The target was the protein with UniProt accession P78833.

Target sequence: MSFPASTHVYIAKIIGKKGEGDKILDLLSKVNEHVLKSEPFTKTYYFARDAKNPDYIFGLELYDSKEVLENSHKTSNPFLAFANYLTSTHAPLAEPLQLLNFKVVDGHLDKDNLGPDAKDYVLYTEYTGDSATLKQQLTVNPKADTSLIIHSLDDPSLYAVVTRYSKSGIEPGPAEISGATSVSQQVIYSGVGFLNRP

Starting antibody Fv (heavy chain H: and light chain L:, each numbered sequentially; target residues carry no prefix): VH: QVQLQQWGAGLLKPSETLSLTCAVYGGSFSSYYWSWIRQPPGKGLEWIGEIYYSGYTNYNPSLKSRVTISVETSKNQFSLKLSSVTAADTAVYYCARERYDYGYLDYWGRGTLVTVSS VL: DIEMTQSPDSLAVSLGERATINCRSSQSVLYSSNNKNYLAWYQQNPGQPPKLLIYWASTRESGVPDRFSGSGSGTDFTLTISSLQAEDVAVYYCQQYYSYPRTFGQGTKVEIK

The predicted pose of the binder on its target:
Amino acid sequence: MSFPASTHVYIAKIIGKKGEGDKILDLLSKVNEHVLKSEPFTKTYYFARDAKNPDYIFGLELYDSKEVLENSHKTSNPFLAFANYLTSTHAPLAEPLQLLNFKVVDGHLDKDNLGPDAKDYVLYTEYTGDSATLKQQLTVNPKADTSLIIHSLDDPSLYAVVTRYSKSGIEPGPAEISGATSVSQQVIYSGVGFLNRP
Amino acid sequence: QVQLQQWGAGLLKPSETLSLTCAVYGGSFSSYYWSWIRQPPGKGLEWIGEIYYSGYTNYNPSLKSRVTISVETSKNQFSLKLSSVTAADTAVYYCARERYDYGYLDYWGRGTLVTVSS
Amino acid sequence: DIEMTQSPDSLAVSLGERATINCRSSQSVLYSSNNKNYLAWYQQNPGQPPKLLIYWASTRESGVPDRFSGSGSGTDFTLTISSLQAEDVAVYYCQQYYSYPRTFGQGTKVEIK
Repeated sequence: MSFPASTHVYIAKIIGKKGEGDKILDLLSKVNEHVLKSEPFTKTYYFARDAKNPDYIFGLELYDSKEVLENSHKTSNPFLAFANYLTSTHAPLAEPLQLLNFKVVDGHLDKDNLGPDAKDYVLYTEYTGDSATLKQQLTVNPKADTSLIIHSLDDPSLYAVVTRYSKSGIEPGPAEISGATSVSQQVIYSGVGFLNRP
Repeated sequence: QVQLQQWGAGLLKPSETLSLTCAVYGGSFSSYYWSWIRQPPGKGLEWIGEIYYSGYTNYNPSLKSRVTISVETSKNQFSLKLSSVTAADTAVYYCARERYDYGYLDYWGRGTLVTVSS
Repeated sequence: DIEMTQSPDSLAVSLGERATINCRSSQSVLYSSNNKNYLAWYQQNPGQPPKLLIYWASTRESGVPDRFSGSGSGTDFTLTISSLQAEDVAVYYCQQYYSYPRTFGQGTKVEIK
């Protein structure tokens, strides 16, 4: 039981226009510095590039409660600077920002304290299917550095899994899940931030 | 000041479906979970389940096969249905607000006694 | 499920004396990452709904008299009423909110001796 039931999870999908990934990550690194220093109830703040599209930024954020997100994080100056850039007349996004809300079903984060090492990668896998069946079939991998199972607050058919292995060169595909009607997976490289607070 | 008002039928026969509604006044419906708790006469409290304003639910596994909690967000209301009742379901039923998503309950309705006859 | 066990089931205390209620969880409700105990206390006066007294094991809800205090950590918790008043005749419940399902202790009835 690694997380209290109150834990709130955001998955951010930030799809920048060509060439915008560097600026987006730079702004997020400044937000991360503030989060580390001043937001002790933010447990994960990790942003990294999609392996196929370097201007697509994947984000994983964990808060002790949605109240932490709403009353602490969103009011910080570095966050406001980042948010203002995304909504500026420069229009750096190719698609509207997606912020997906989840609850933790089970799992752990960065248990080996590996940090956002560029030699490692994170797998983000979405499963759609029968909610009860997916809940029964999705299991934590205790040998993974990160193995997090999350369930959408807005779409009961949607589960996701975040995994990270400490050994390079071993790339498990999506687990076969008989209850899934669709599966999609994203390979995530090169990040800023943290998966677990150092 | 947040107020929770609850209503529904108080007398049922075995095998019927319990149906209760709770309306929320004087506060935001969003950003909170809304809960149902029951208390058999002279006994302790049992958490039935909760619902987020988006419709996301969590149920007590002991009741999950018979329980449905729903929201009517446009009316700031949430409801409880418990199917196939027996005498063991006789209890005072409370609606309550969970403070954000933390898990403790800061406002409670007055309760509705539901009696399942023989 | 995290089981919550209170002791005693009932107690009688003279007016102005200290009442002590214990609550034990079958698993730790302390989240080490934020150093918070996911534990609340409720008061239920006769014929009334429960009322929140304490959350995070030791934080008093607004409007609750300071004679009520909570303490403990991990698996063992205590509610103390430092000087019992007539209006404190009630059943008291602890509740964990660390995990699903939410679970309550069986209750402790406090009466005037």

All structures and changes in binding described here were predicted by computation, and none was measured experimentally.

## Variant 1

With L:Y31→M in CDR-L1, the antibody was predicted to bind far worse than the starting design, which served as the first reference and was retained. The tyrosine had rested against P4, in the target's N-terminal loop. The edited complex could not be modelled reliably, leaving the methionine's contacts unknown. Aromatic rings stack well on proline, and a flexible methionine probably could not replace that flat surface.

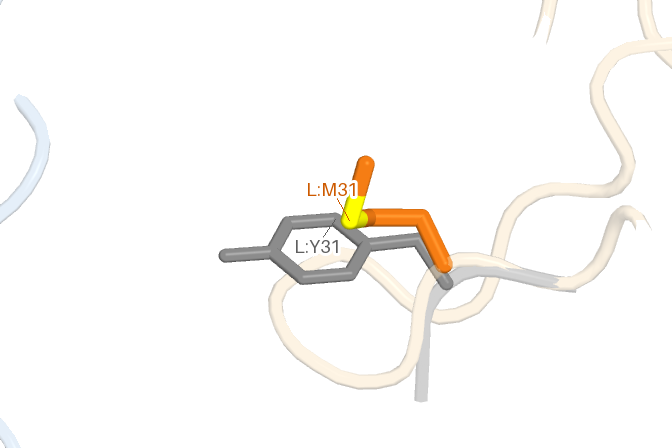
L:Y31→M, with the old binder laid onto the new pose (old side chain gray, new orange; target residues are blue in close-ups, though none is near enough to draw here). Throughout, dashed lines are the polar contacts of just the one model drawn; the text follows the consensus of the predictions, so the two can differ.

## Variant 2

The pair H:Y102→W (CDR-H3) and L:S99→T (CDR-L3) was favored by the calculation and became the reference. H:Y102 had lain against S65 and E67, hydrogen bonding to the latter. Tryptophan kept these contacts, added a hydrogen bond to S65 and extended to S6, D64 and V68. L:99 only grazed A5 in either form. The larger ring, covering the start of a target helix, was the likelier source of the gain, although this variant did not separate the two edits.

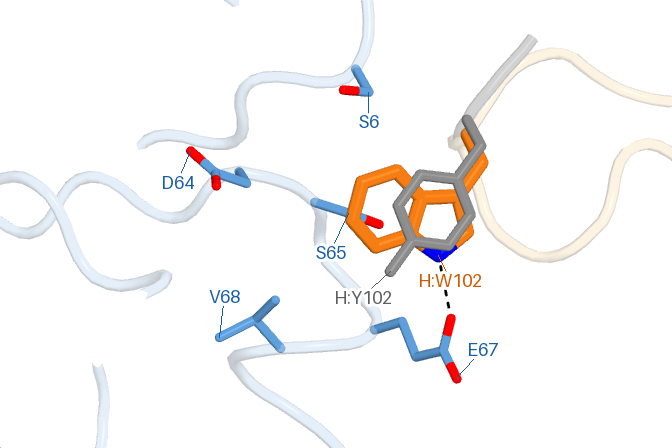
H:Y102→W with target residues S6, D64, S65, E67 and V68.

## Variant 3

After H:Y33→E (CDR-H1) and H:Y56→L (CDR-H2), predicted affinity was much lower, and both edits were discarded. H:Y56 had covered K103, H151, S152 and L153, whereas H:Y33 made only marginal contact with K103 and L153. No dependable binding pose emerged for the variant. Leucine may have been too small for this broad patch, or glutamate poorly tolerated near the hydrophobic L153, but the two effects could not be distinguished.

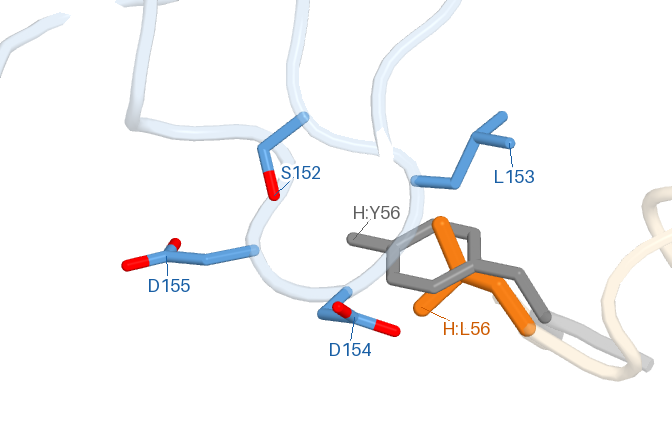
H:Y56→L with target residues S152, L153, D154 and D155, the old binder superimposed on the new pose.

## Variant 4

Two CDR-L3 edits, the reversion L:T99→S and L:R102→Y, were predicted to boost binding slightly and were carried forward. The arginine had scarcely reached A5, while tyrosine packed against it. L:99 remained peripheral, and H:W102 lost its packing on E67. An aromatic face plausibly suited the alanine methyl group better than a charged side chain did, though the reversion may also have contributed.

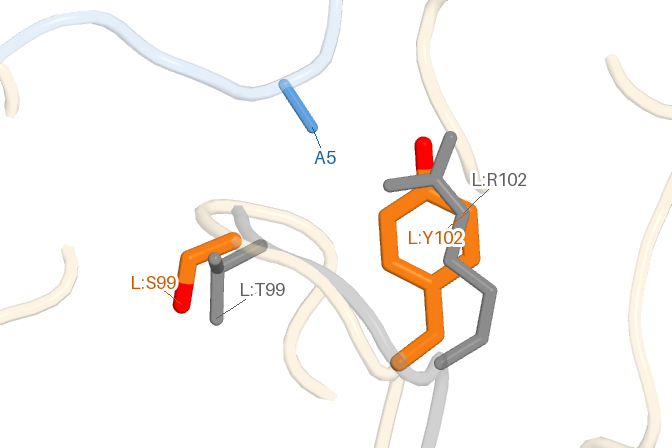
L:R102→Y and L:T99→S with target residue A5.

## Variant 5

Combining H:Y52→W and H:N58→D in CDR-H2 with the framework edit H:K64→Q left predicted affinity about the same, so variant 4 remained the reference. Tryptophan preserved the packing of H:Y52 on K66 and L153 but lost its hydrogen bond to K66. H:D58 came just within reach of K103, and H:64 had no stable contact before or after. Elsewhere, H:W102 regained packing on E67 and L:Y100 met K103, so small gains and losses may have cancelled.

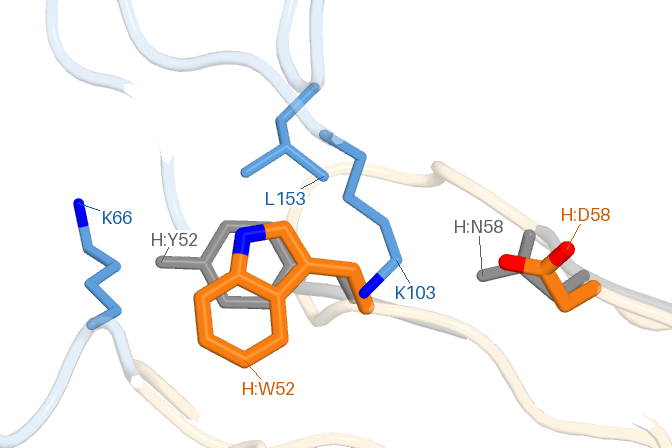
H:Y52→W and H:N58→D with target residues K66, K103 and L153.

## Variant 6

The edits H:S31→D (CDR-H1), L:S33→D (CDR-L1) and L:S99→T were together neither favored nor disfavored, and were not kept. L:D33 formed a salt bridge with K43, against which the serine had simply packed. H:D31 newly brushed K66, and L:99 stayed at the fringe of A5. L:Y31 gained a hydrogen bond to K43 and H:W102 packed on E67, while H:Y56 lost S152. The added salt bridge brought no evident net benefit, perhaps because exposed ion pairs often barely repay the cost of shedding water.

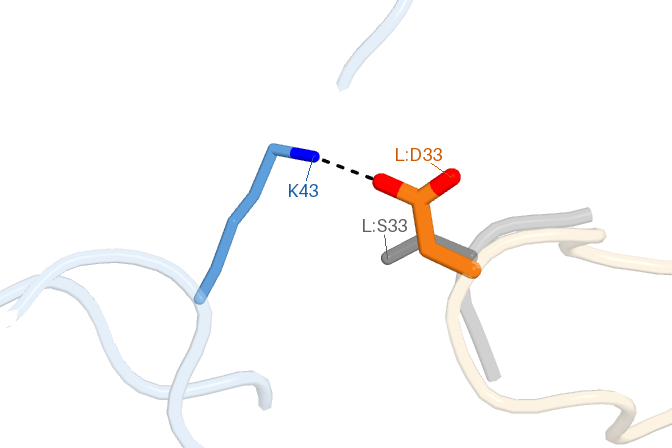
L:S33→D with target residue K43.

## Variant 7

H:S31→R together with the reversion H:W102→Y was strongly disfavored by the calculation, and the reference stood. The antibody adopted a different pose in which neither residue held a stable contact, whereas H:W102 had packed on D64, S65 and V68 and hydrogen bonded to E67. Tyrosine had supported the original pose in the starting design, so the smaller ring alone seemed an incomplete explanation. Repulsion between the new arginine and K66 may have added to the loss.

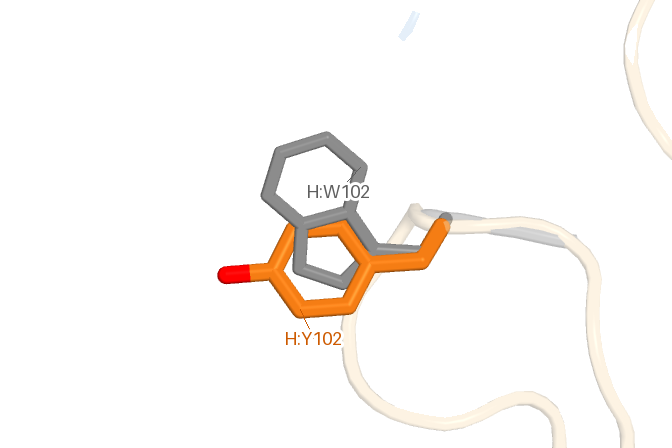
H:W102→Y, with the old binder laid onto the new pose and no target residue near enough to draw.

## Variant 8

The single CDR-H2 edit H:Y53→H made no appreciable difference to predicted binding and was not adopted. Neither ring engaged the target consistently, which suggested a tolerant position despite its place between the contacting residues H:Y52 and H:S54.

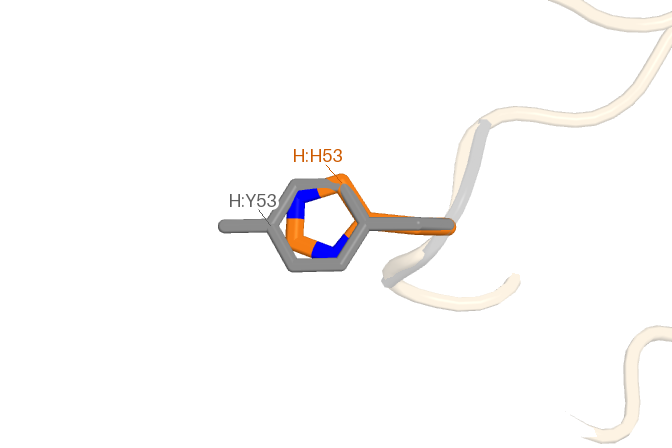
H:Y53→H, with no target residue within drawing distance.

## Variant 9

A variant carrying H:S31→D, H:Y33→F, H:Y53→D, H:K64→Q and L:Y102→W was predicted to bind better and replaced variant 4 as the reference. Where serine had made no lasting contact, H:D31 packed against K66 and formed a salt bridge with it, albeit close to the like-charged E70. H:F33 gave up the tyrosine's packing on K103 and only grazed L153. L:W102 packed on A5 as tyrosine had, H:W102 recovered its packing on E67, and H:53 and H:64 remained uninvolved.

The salt bridge was a plausible contributor, but no edit was isolated. The same aspartate had hardly reached K66 in variant 6, so its value may have depended on the accompanying edits.

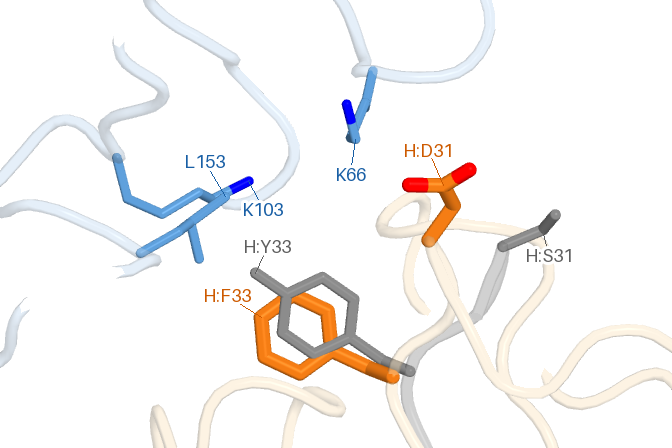
H:S31→D and H:Y33→F with target residues K66, K103 and L153.

## Variant 10

With H:N58→D, L:S28→D (CDR-L1) and L:S99→T, predicted affinity was essentially unchanged, and variant 9 remained the reference. Neither H:58 nor L:28 held a target contact before or after, and L:99 still only skimmed A5. Other shifts had little net effect: H:D101 reached S6, L:Y31 reached M1 and L:S33 hydrogen bonded to K43, while H:Y56 lost S152.

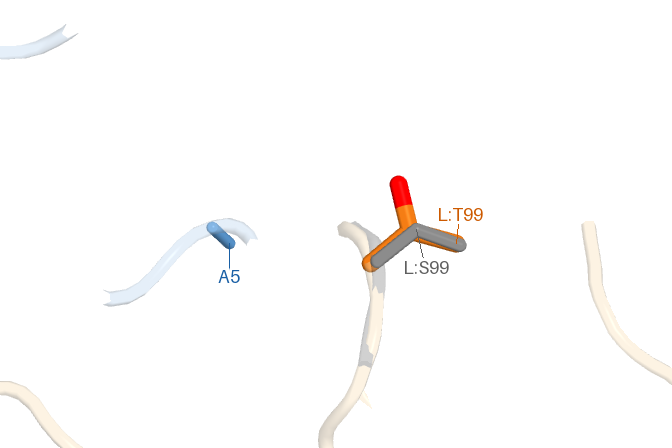
L:S99→T with target residue A5.

## Variant 11

H:D53→H and H:N58→Y gave a design predicted to bind about as well as the reference, which was kept. H:53 again made no stable contact, and the larger side chain at H:58 only just reached K103. H:Y56 traded its packing on K103 for a hydrogen bond to H151, and the salt bridge between H:D31 and K66 disappeared. Either the new bond compensated, or that bridge mattered little by itself.

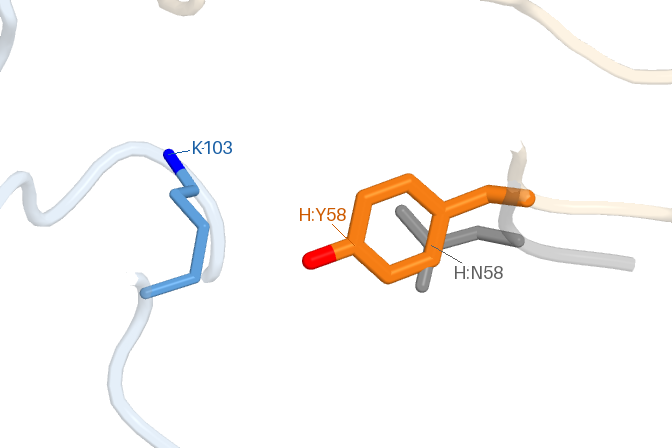
H:N58→Y with target residue K103.

## Variant 12

The combination of H:D31→G, H:D53→H and H:N58→D was predicted to diminish binding slightly and was dropped. Glycine lost both the packing and the salt bridge with K66, while the other two positions stayed out of contact. H:W102 also lost its packing on E67, and L:Y98 gained a hydrogen bond to S2. Since the other two edits had appeared in neutral variants, removal of the H:31 side chain was the most likely cause.

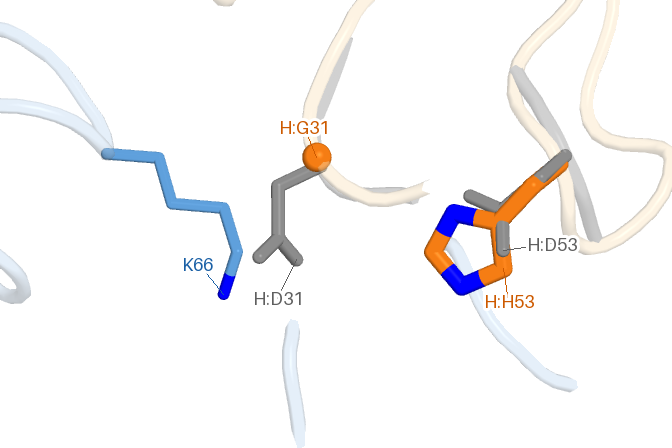
H:D31→G and H:D53→H with target residue K66.

## Variant 13

On its own, H:W102→Q lowered predicted affinity, so tryptophan was retained. Glutamine hydrogen bonded to S65 and E67 but packed only on S65, whereas the indole had spanned S6, D64, S65, E67 and V68. The neighboring H:D101 lost its hold on S65, and H:Y56 lost K103. New contacts from H:Y100 to K66 and from L:Y98 to S2 did not make up the difference. This single edit suggested that the site rewarded broad ring packing beyond hydrogen bonding alone.

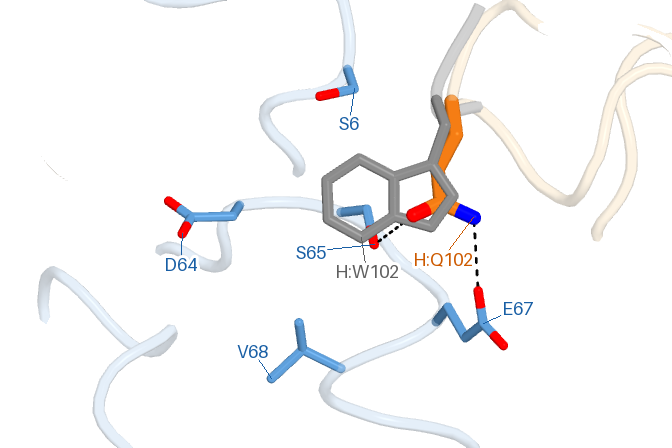
H:W102→Q with target residues S6, D64, S65, E67 and V68.

## Variant 14

Introducing H:N58→D, L:K36→Q (CDR-L1) and L:S99→T had little effect on predicted binding, and the reference was unchanged. The lysine had lain against F41, which glutamine only brushed. H:58 remained out of contact and L:99 marginal to A5. The contact between L:K36 and F41 therefore appeared to be a minor one.

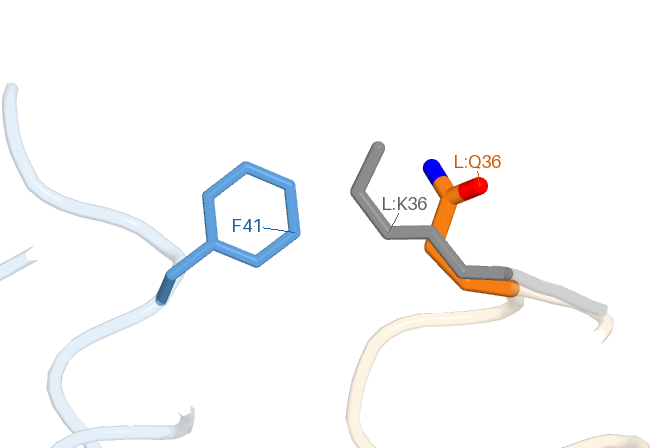
L:K36→Q with target residue F41.

## Final design and target preferences

Variant 9 was the best design overall, with a confidently modelled interface and far higher predicted affinity than the start. Its net edits were H:S31→D, H:Y33→F, H:Y53→D, H:K64→Q, H:Y102→W and L:R102→W.

Final sequence: VH: QVQLQQWGAGLLKPSETLSLTCAVYGGSFSDYFWSWIRQPPGKGLEWIGEIYDSGYTNYNPSLQSRVTISVETSKNQFSLKLSSVTAADTAVYYCARERYDWGYLDYWGRGTLVTVSS VL: DIEMTQSPDSLAVSLGERATINCRSSQSVLYSSNNKNYLAWYQQNPGQPPKLLIYWASTRESGVPDRFSGSGSGTDFTLTISSLQAEDVAVYYCQQYYSYPWTFGQGTKVEIK

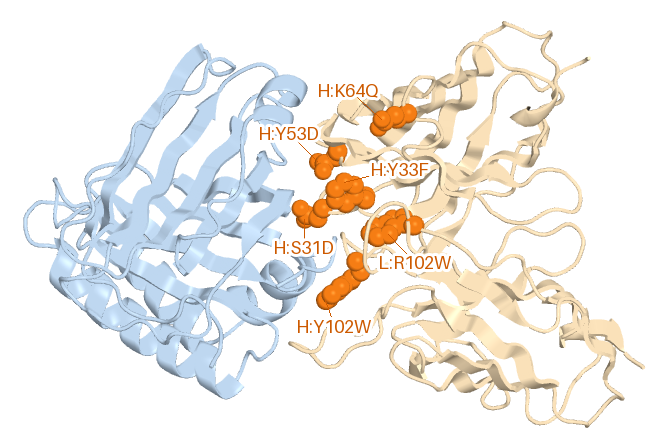
The final complex, with the target pale blue, the binder pale orange and side chains that differ from the start as orange spheres.

The predictions favored a large aromatic residue capable of hydrogen bonding at H:102, where tryptophan covered S6, D64, S65, E67 and V68. Complementary charges surrounded it: H:D31 paired with K66, apparently for a modest benefit, while H:R99 paired with E67 and H:D101 with K103, although these last two were never edited. Aromatic side chains held both flanks. L:Y31, L:Y38 and L:Y98 lay on P4, L:Y100 and L:W102 on A5, and H:Y52 and H:Y56 on the patch around L153.

The calculations argued against methionine at L:31 and glutamine at H:102, and against the pairs H:E33 with H:L56 and H:R31 with H:Y102. The substitutions tried at H:53, H:58, H:64, L:28 and L:99 appeared to matter little, as did an added salt bridge to K43. Overall, the predictions favored preserving aromatic packing on the target's N-terminal loop and L153 patch, and enlarging it around S65 and E67.